# Antibody Fv variants against a bacterial SCP2 domain-containing protein

The Fv covers a largely hydrophobic, methionine-rich surface on a bacterial SCP2 domain-containing protein. Helices supply most of this surface, and an adjoining strand and loops add charged side chains and accessible backbone.

Target sequence: MSLKELFAGLQEKINSDPSKIAGIAATYQFCLSGEGGGDYNVVFADGTGQVNEGLADNANITIRMEAVDFLDLTTGKLDAMGAFMTGKLKVEGDMSLAMRLQGLLG

Starting Fv: VH: QITLKESGPTLVKPTQTLTLTCTFSGFDLDARGSGVSWIRQPPGKALEWLASILYNDGTVNNPSLKSRLTVTKDTSKNQVVLTMTNMDPVDTATYYCARNLFHGFVLLGFDVWGQGTLVTVSS VL: DIQMTQSPSSLSTSVGDRVTITCRASQGVSSFLAWYQQKPGKAPKLLIYAASILQSGVASRFSGSGSGTDFTFTISSLQPEDVATYFCQQSYDQPPTFGQGTKLEIK

Here is the predicted structure of the unmutated complex.
């Protein structure tokens, strides 16, 4: 599975269940390094969410991981607390938004 | 109310293995979002984080010591156990166990500490 | 490892005075910075986490601010019971690391 496929699936999840993103007004930045890596952002506003490639102007929260670890995180092979504690997952910005991330990716 | 208490030997000889037990109450270490850490403080020096054990039995060791440290838990006894091999006089310190403070998956600090136990490593 | 450097290493001031202690990280730690109080022979007590959030049960005279590399801990009006050593600690990157502390005394 590629990052493009993962983020396309995320866009479909957002489109199919707007109630999960109700009340979110924030930009999530994903900076995914290594082989198969890339930058993606998700902009939540007005009850909608839009997945984009690249860097956003004003991210409220930034997640940094190697791309392979991010794919393992989203498939459940890598636990988020363990990933954070080992330095595989780094978070910058509003940590309250990080709590919503697991529900959105899973 | 949440409590943690360290127990084990207070004197160890160089090269011996140290085993410390943290007995806790007032929280469920198997609940998602839970973790316990071992942290030491040499006399007059800064605190040093040693290792953590998480709700899912995941463990994380300080890289500088990782081959010397093993952490296990037995939540049926409300216990976390630290084993530290090849003790040396520089390892003389007060050893604490502490509950991890998580906000989601993010570690923010250590919110409840045991009273600590002084371990002296001497011939 | 991210080094945490505190300033000053010690200070002596009067009851009622405003106290300011700084903490500088060797690289950016976002807002993942905690402050602890430690009295002689006692375990550390968490006062502030996430740079500025007061732990439950902690007096409102304690506060924190900052992000990135530079952080400030403040006691708005020093009380006799505040005599202690104060430590910062980052949890942005592994291993979590602590400052060497600031010893606060009353003059």
């Amino acid at each position: 599975m590629s990052l493009k496929e993962l983020f396309a699936g995320l866009q479909e999840k957002i489109n199919s269940d707007p109630s999960k993103i109700a009340g979110i007004a924030a930009t999530y930045q994903f900076c995914l390094s290594g082989e198969g890596g890339g930058d993606y952002n998700v902009v939540f506003a007005d009850g909608t969410g839009q997945v984009n490639e690249g860097l956003a102007d004003n991210a409220n929260i930034t997640i940094r991981m190697e791309a392979v670890d991010f794919l393992d995180l989203t498939t459940g092979k890598l636990d988020a607390m363990g990933a954070f504690m080992t330095g595989k997952l780094k978070v910058e910005g509003d940590m309250s938004l990080a709590m919503r991330l697991q529900g959105l990716l899973g | 109310q949440i409590t943690l208490k360290e127990s084990g030997p207070t004197l160890v000889k160089p090269t011996q293995t140290l085993t410390l037990t943290c007995t806790f109450s007032g929280f469920d270490l198997d609940a998602r979002g839970s973790g316990v850490s071992w942290i030491r403080q040499p006399p007059g020096k800064a605190l040093e984080w040693l290792a953590s054990i998480l709700y899912n039995d995941g463990t994380v060791n300080n890289p500088s010591l990782k081959s010397r440290l093993t952490v296990t838990k037995d939540t049926s006894k409300n216990q976390v156990v630290l084993t530290m091999t090849n003790m040396d006089p520089v390892d003389t310190a007060t050893y604490y166990c502490a509950r991890n403070l998580f906000h989601g998956f993010v570690l923010l600090g250590f919110d409840v500490w045991g009273q600590g136990t002084l371990v002296t490593v001497s011939s | 490892d991210i080094q945490m450097t505190q300033s000053p290493s010690s200070l002596s001031t009067s009851v009622g005075d405003r106290v300011t202690i700084t903490c500088r990280a060797s690289q950016g730690v976002s807002s993942f910075l905690a402050w602890y109080q430690q009295k002689p022979g006692k375990a550390p007590k968490l006062l502030i986490y996430a740079a500025s959030i007061l732990q439950s049960g902690v007096a409102s005279r304690f506060s924190g601010s900052g992000s990135g590399t530079d952080f400030t801990f403040t006691i708005s009006s020093l009380q006799p019971e505040d005599v202690a050593t104060y430590f910062c600690q980052q949890s942005y990157d592994q291993p979590p690391t602590f400052g060497q502390g600031t010893k606060l005394e009353i003059k």

Numbering is sequential along each chain. Binder residues carry a VH or VL label, and unlabelled residues belong to the target. At the start, VH CDR-H2 and CDR-H3 cover M81, F84 and M85, while VL meets the stretch from K90 to M95.

All structures and outcomes here are model predictions, and experiments might show something different. Each mutant is built from and compared with the template, the best design up to that point.

## 1. VH V60->L

VH V60->L is predicted to be unfavorable for binding. Leucine in this CDR-H2 position meets M85 and T86 as valine does, but CDR-H3 loses contacts with V91 and A98. The longer side chain may shift how the Fv sits.

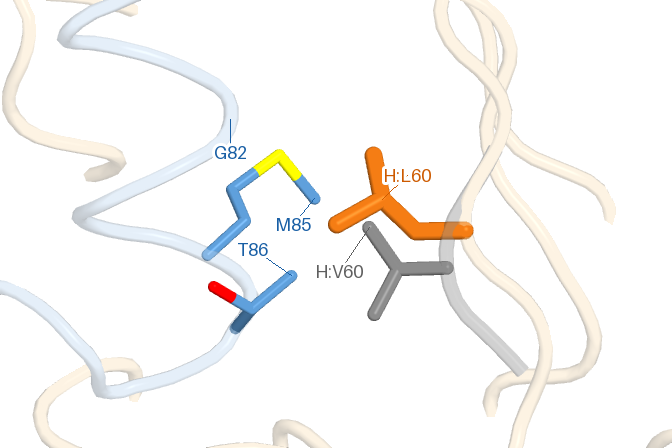
VH V60->L is shown near G82, M85 and T86, with the old side chain gray, the new one orange and target residues blue. Dashes in these pictures mark polar contacts in a single prediction; a bond that most other predictions lack is treated as absent in the text.

## 2. VH G104->A

VH G104->A likely leaves modelled complex formation unaffected. This CDR-H3 glycine only grazes M81 and M99, whereas alanine rests against A98 and M99. There appears to be room for a methyl group but no clear benefit, and glycine stays.

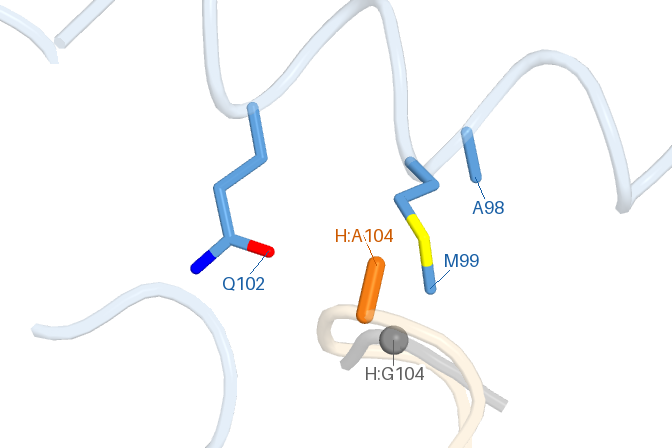
VH G104->A is shown with A98, M99 and Q102.

## 3. VL Q94->S

Relative to the template, VL Q94->S seems to leave predicted binding unchanged. The CDR-L3 glutamine lies against M85 and T86. Serine keeps the T86 contact and hydrogen bonds to the M85 backbone, perhaps offsetting the lost packing. The mutation is not adopted here.

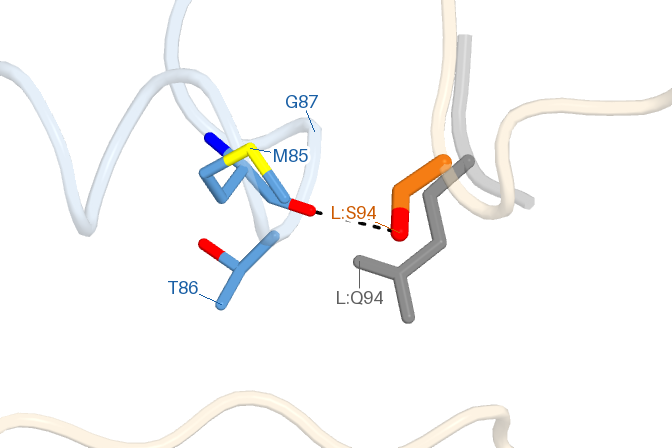
VL Q94->S is shown with M85, T86 and G87.

## 4. VH G33->V + VH S52->Y

Given VH G33->V + VH S52->Y, the Fv is expected to bind far worse. The small original residues, in CDR-H1 and CDR-H2, lightly touch M81 and M85 respectively. The mutant cannot be placed reliably on the target, so crowding of these methionines is only a plausible explanation.

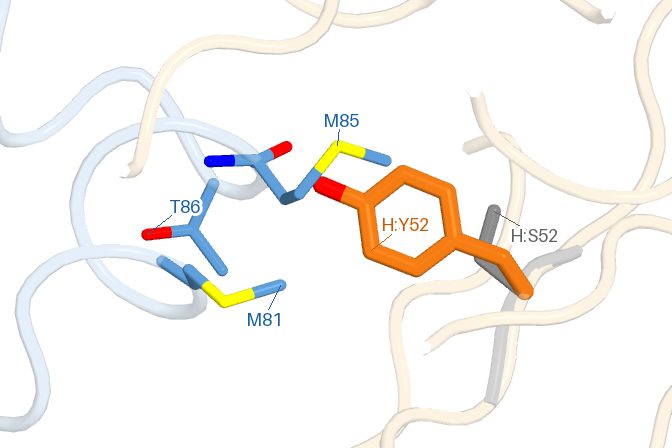
VH S52->Y is shown near M81, M85 and T86, with the mutant overlaid on the template's pose.

## 5. VH G33->M + VH Y55->L

The prediction for VH G33->M + VH Y55->L is unfavorable. VH Y55 in CDR-H2 hydrogen bonds to D79 and lies against both D79 and M81. Leucine lacks the ring and hydroxyl and scarcely reaches D79, while the new methionine only brushes M81 and Q102. VH F105 also loses V91 and A98. Removing the tyrosine is a likely cause, though the pair does not isolate it.

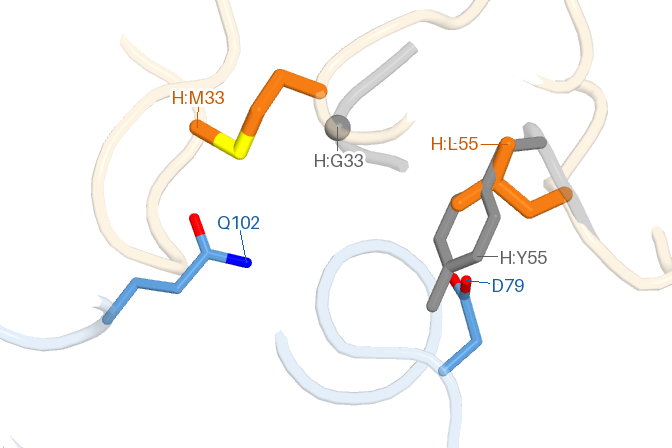
VH Y55->L + VH G33->M is shown with D79 and Q102, with the template overlaid on the mutant's pose.

## 6. VH S34->R + VH S52->R

VH S34->R + VH S52->R is predicted to strongly disfavor complex formation. The serines, in CDR-H1 and CDR-H2, make marginal contact with M81 and M85 respectively, and no dependable bound arrangement emerges for the mutant. Long, charged side chains probably fit poorly beside this nonpolar patch.

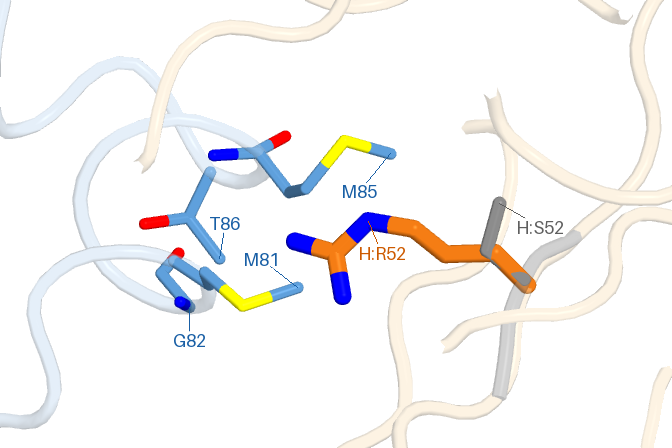
VH S52->R is shown near M81, G82, M85 and T86, with the mutant overlaid on the template's pose.

## 7. VL S30->Y + VL F32->N

Relative to the template, VL S30->Y + VL F32->N seems to favor complex formation in the model. In CDR-L1, tyrosine trades the serine's hydrogen bond to the G93 backbone for one to E92, and VL S31 now bonds to that backbone. The phenylalanine touches F84, V91 and M95, whereas the smaller asparagine keeps only M95. A polar side chain may suit this edge of the site better. This mutant becomes the template.

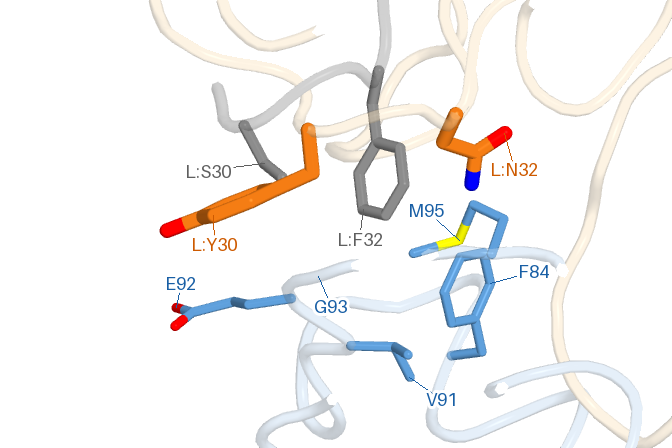
VL S30->Y + VL F32->N is shown with F84, V91, E92, G93 and M95.

## 8. VL Y30->S

With VL Y30->S, the Fv is expected to bind better. Serine gives up the hydrogen bond to E92 but still touches that residue, and it regains the bond to the G93 backbone. This mutant becomes the template. It differs from the start only by VL F32->N, which isolates the asparagine as the source of the gain so far.

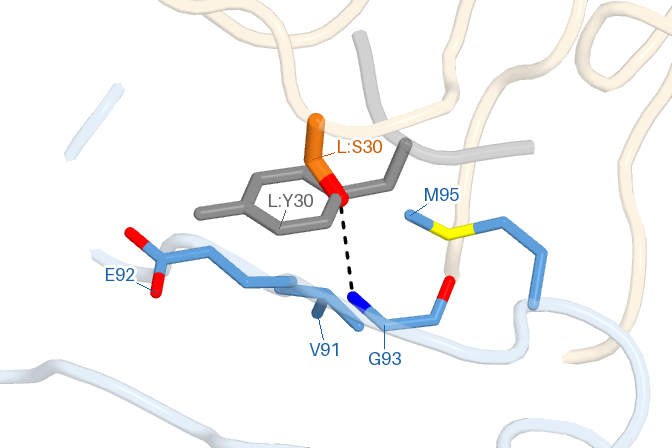
VL Y30->S is shown with V91, E92, G93 and M95.

## 9. VH L54->I + VH F102->L + VL N32->I

VH L54->I + VH F102->L + VL N32->I is computed to be unfavorable. VH I54 in CDR-H2 preserves the M81 contact, and VL I32 sits more fully against M95 than asparagine does. In CDR-H3, VH F102 spans M81 and M85, but leucine reaches only M81. Reduced coverage of M85 and removal of the asparagine could both contribute.

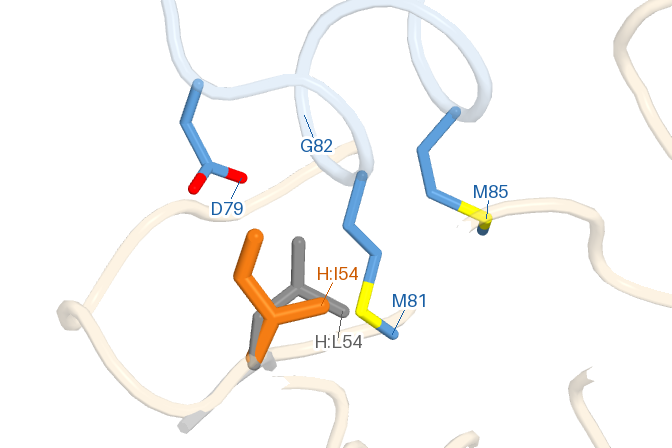
VH L54->I is shown with D79, M81, G82 and M85.

## 10. VH G58->E + VH H103->L + VL Q94->S

VH G58->E + VH H103->L + VL Q94->S likely favors modelled complex formation. In CDR-H3, leucine contacts S96 as well as the M99 that histidine touches, and its nonpolar side chain plausibly suits the methionine. VL S94 again hydrogen bonds to the M85 backbone, a change that is neutral alone in the starting Fv. In CDR-H2, glutamate replaces a glycine with no steady contact and brings a potentially repulsive charge near D79. No single mutation can be credited, and all three enter the template.

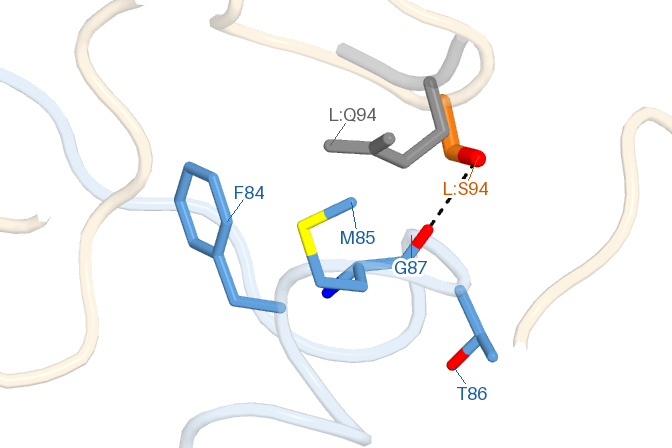
VL Q94->S is shown with F84, M85, T86 and G87.

## 11. VL S30->K + VL S31->W + VL D93->Y

Against the template, VL S30->K + VL S31->W + VL D93->Y seems to weaken predicted binding greatly. Lysine keeps the E92 contact but loses the hydrogen bond to the G93 backbone. Tyrosine in CDR-L3 removes the salt bridge to K90, and VL Y92 no longer bonds to E92. Tryptophan's fuller contact with M95 apparently cannot make up for these polar losses.

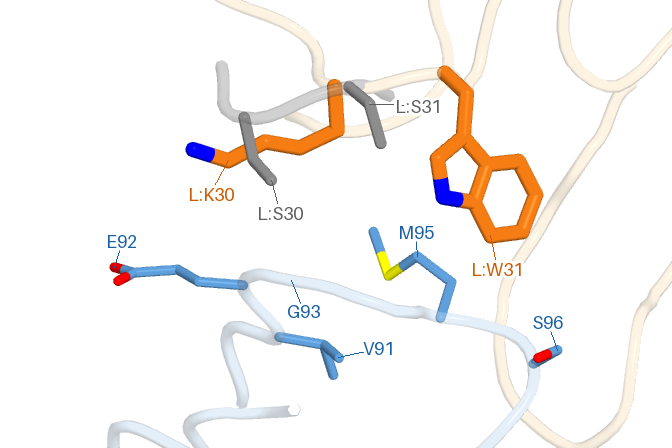
VL S30->K + VL S31->W is shown with V91, E92, G93, M95 and S96.

## 12. VH L54->M

An Fv given VH L54->M is expected to bind about as well as the template. Leucine touches M81 and M85, while methionine retains only M85. A flexible nonpolar side chain of similar size seems acceptable here, but the template keeps leucine.

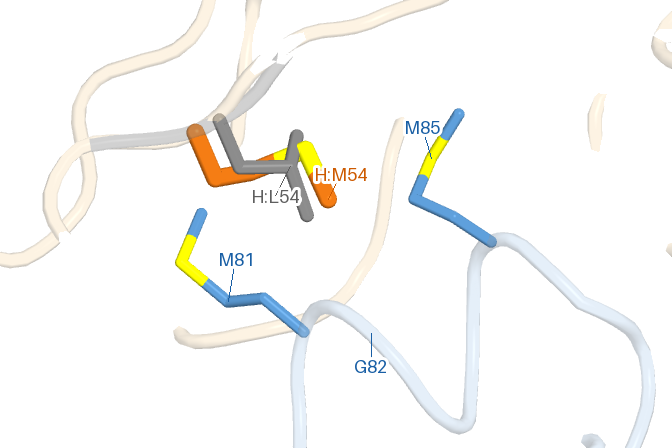
VH L54->M is shown with M81, G82 and M85.

## 13. VH F105->W

VH F105->W has no clear predicted effect on binding. The CDR-H3 phenylalanine sits among A80, M81, F84, L89, V91 and A98. Tryptophan keeps A80 and L89 and exchanges the rest for target L73, L101, Q102 and L105, with a hydrogen bond to Q102. This hydrophobic pocket appears to accept either ring, and phenylalanine stays.

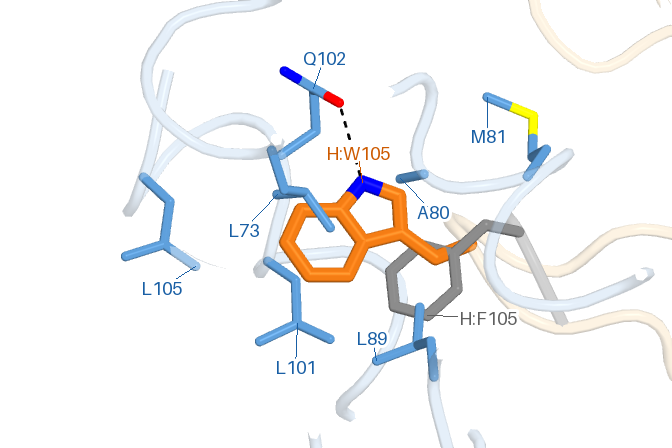
VH F105->W is shown with target L73, A80, M81, L89, L101, Q102 and L105.

## 14. VH G104->H + VL N32->W + VL D93->M

VH G104->H + VL N32->W + VL D93->M is predicted to disfavor complex formation sharply. Histidine settles against M99, which glycine only grazes, while VH L103 loses that contact. Tryptophan replaces the asparagine's M95 contact with a hydrogen bond to the V91 backbone, and methionine cannot form the K90 salt bridge. Mutant 11 also loses this bridge, which suggests that it matters, although neither mutant tests it alone.

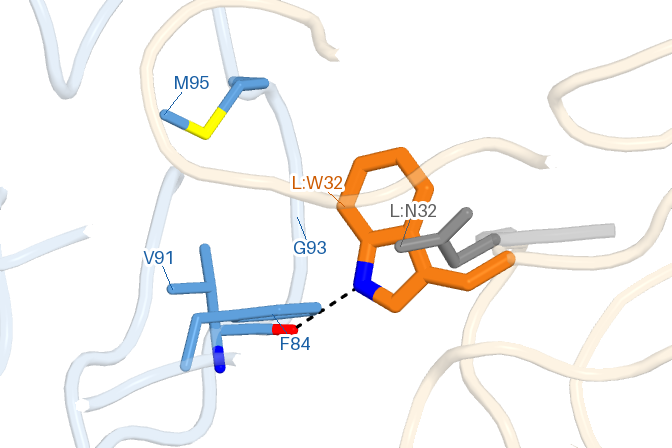
VL N32->W is shown with F84, V91, G93 and M95.

## 15. VH L54->F

Relative to the template, VH L54->F seems to disfavor modelled complex formation. Phenylalanine contacts M81 and M85 as leucine does, but neighboring VH Y55 loses its hydrogen bond and packing with D79, and VH F105 loses V91. VH N56 bonds to D79 instead. Since methionine is tolerated, the rigid, bulky ring may be what displaces its neighbors.

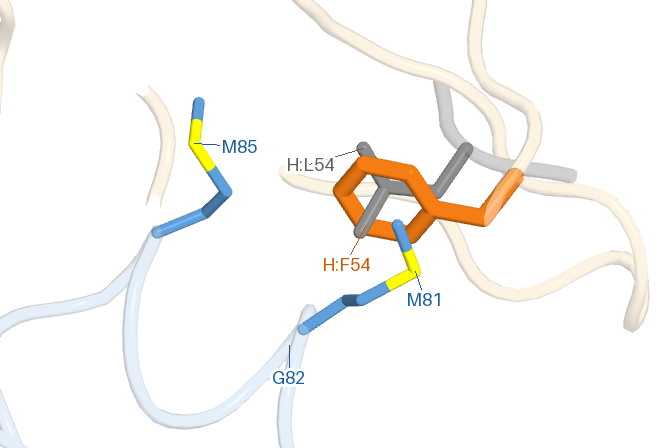
VH L54->F is shown with M81, G82 and M85.

## 16. VH N100->D + VH L107->F + VL N32->F

With VH N100->D + VH L107->F + VL N32->F, the Fv is expected to bind worse. In CDR-H3, aspartate loses the asparagine's faint contact with M85, while VH F107 covers F84 and M85 as leucine does. VL F32 regains F84 and V91, and VH R32 forms a salt bridge with D79, but VH W49 loses M85 and VH V106 loses V91. The result fits the earlier preference for VL N32, though the VH mutations may contribute.

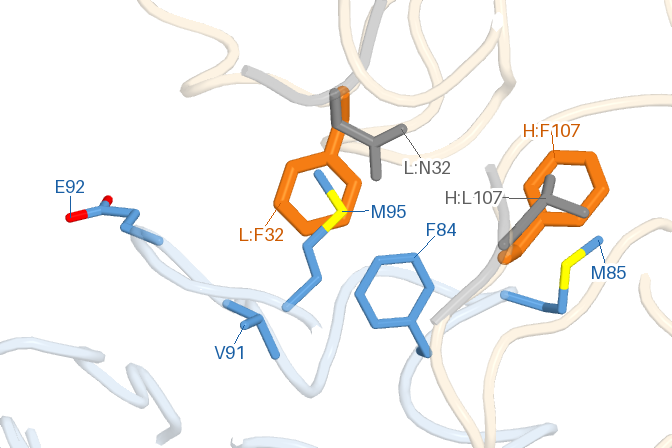
VL N32->F + VH L107->F is shown with F84, M85, V91, E92 and M95.

## Final design and target preferences

Mutant 10 is the best design, with far better predicted binding than the start. It carries VH G58->E + VH H103->L + VL F32->N + VL Q94->S.

Final Fv: VH: QITLKESGPTLVKPTQTLTLTCTFSGFDLDARGSGVSWIRQPPGKALEWLASILYNDETVNNPSLKSRLTVTKDTSKNQVVLTMTNMDPVDTATYYCARNLFLGFVLLGFDVWGQGTLVTVSS VL: DIQMTQSPSSLSTSVGDRVTITCRASQGVSSNLAWYQQKPGKAPKLLIYAASILQSGVASRFSGSGSGTDFTFTISSLQPEDVATYFCQQSYDSPPTFGQGTKLEIK

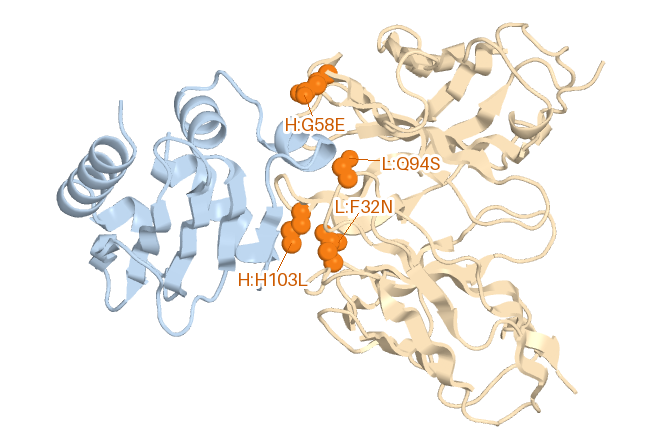
The final complex is shown with the target pale blue, the Fv pale orange and the side chains that differ from the start as orange spheres.

The predictions favor a hydrophobic center with a polar rim. VH W49, VH L54, VH V60, VH F102 and VH L107 together cover M81, F84 and M85. An aromatic ring at VH position 105 fills the pocket by A80 and L89, and aliphatic VH L103, VH V106 and VH L108 extend coverage to M95 and M99.

At the rim, the favored design pairs VH Y55 with D79, VL D93 with K90 and VL Y92 with E92, while the small VL S30 and VL S94 hydrogen bond to target backbone. Asparagine is preferred over phenylalanine at VL position 32, even though it touches less of the target.

The predictions argue against leucine at VH position 60, phenylalanine at VH position 54 and tyrosine at VL position 30. With less certainty, because the evidence comes from combined mutations, they also favor keeping VH positions 33, 34 and 52 small and preserving the polar partners of D79 and K90.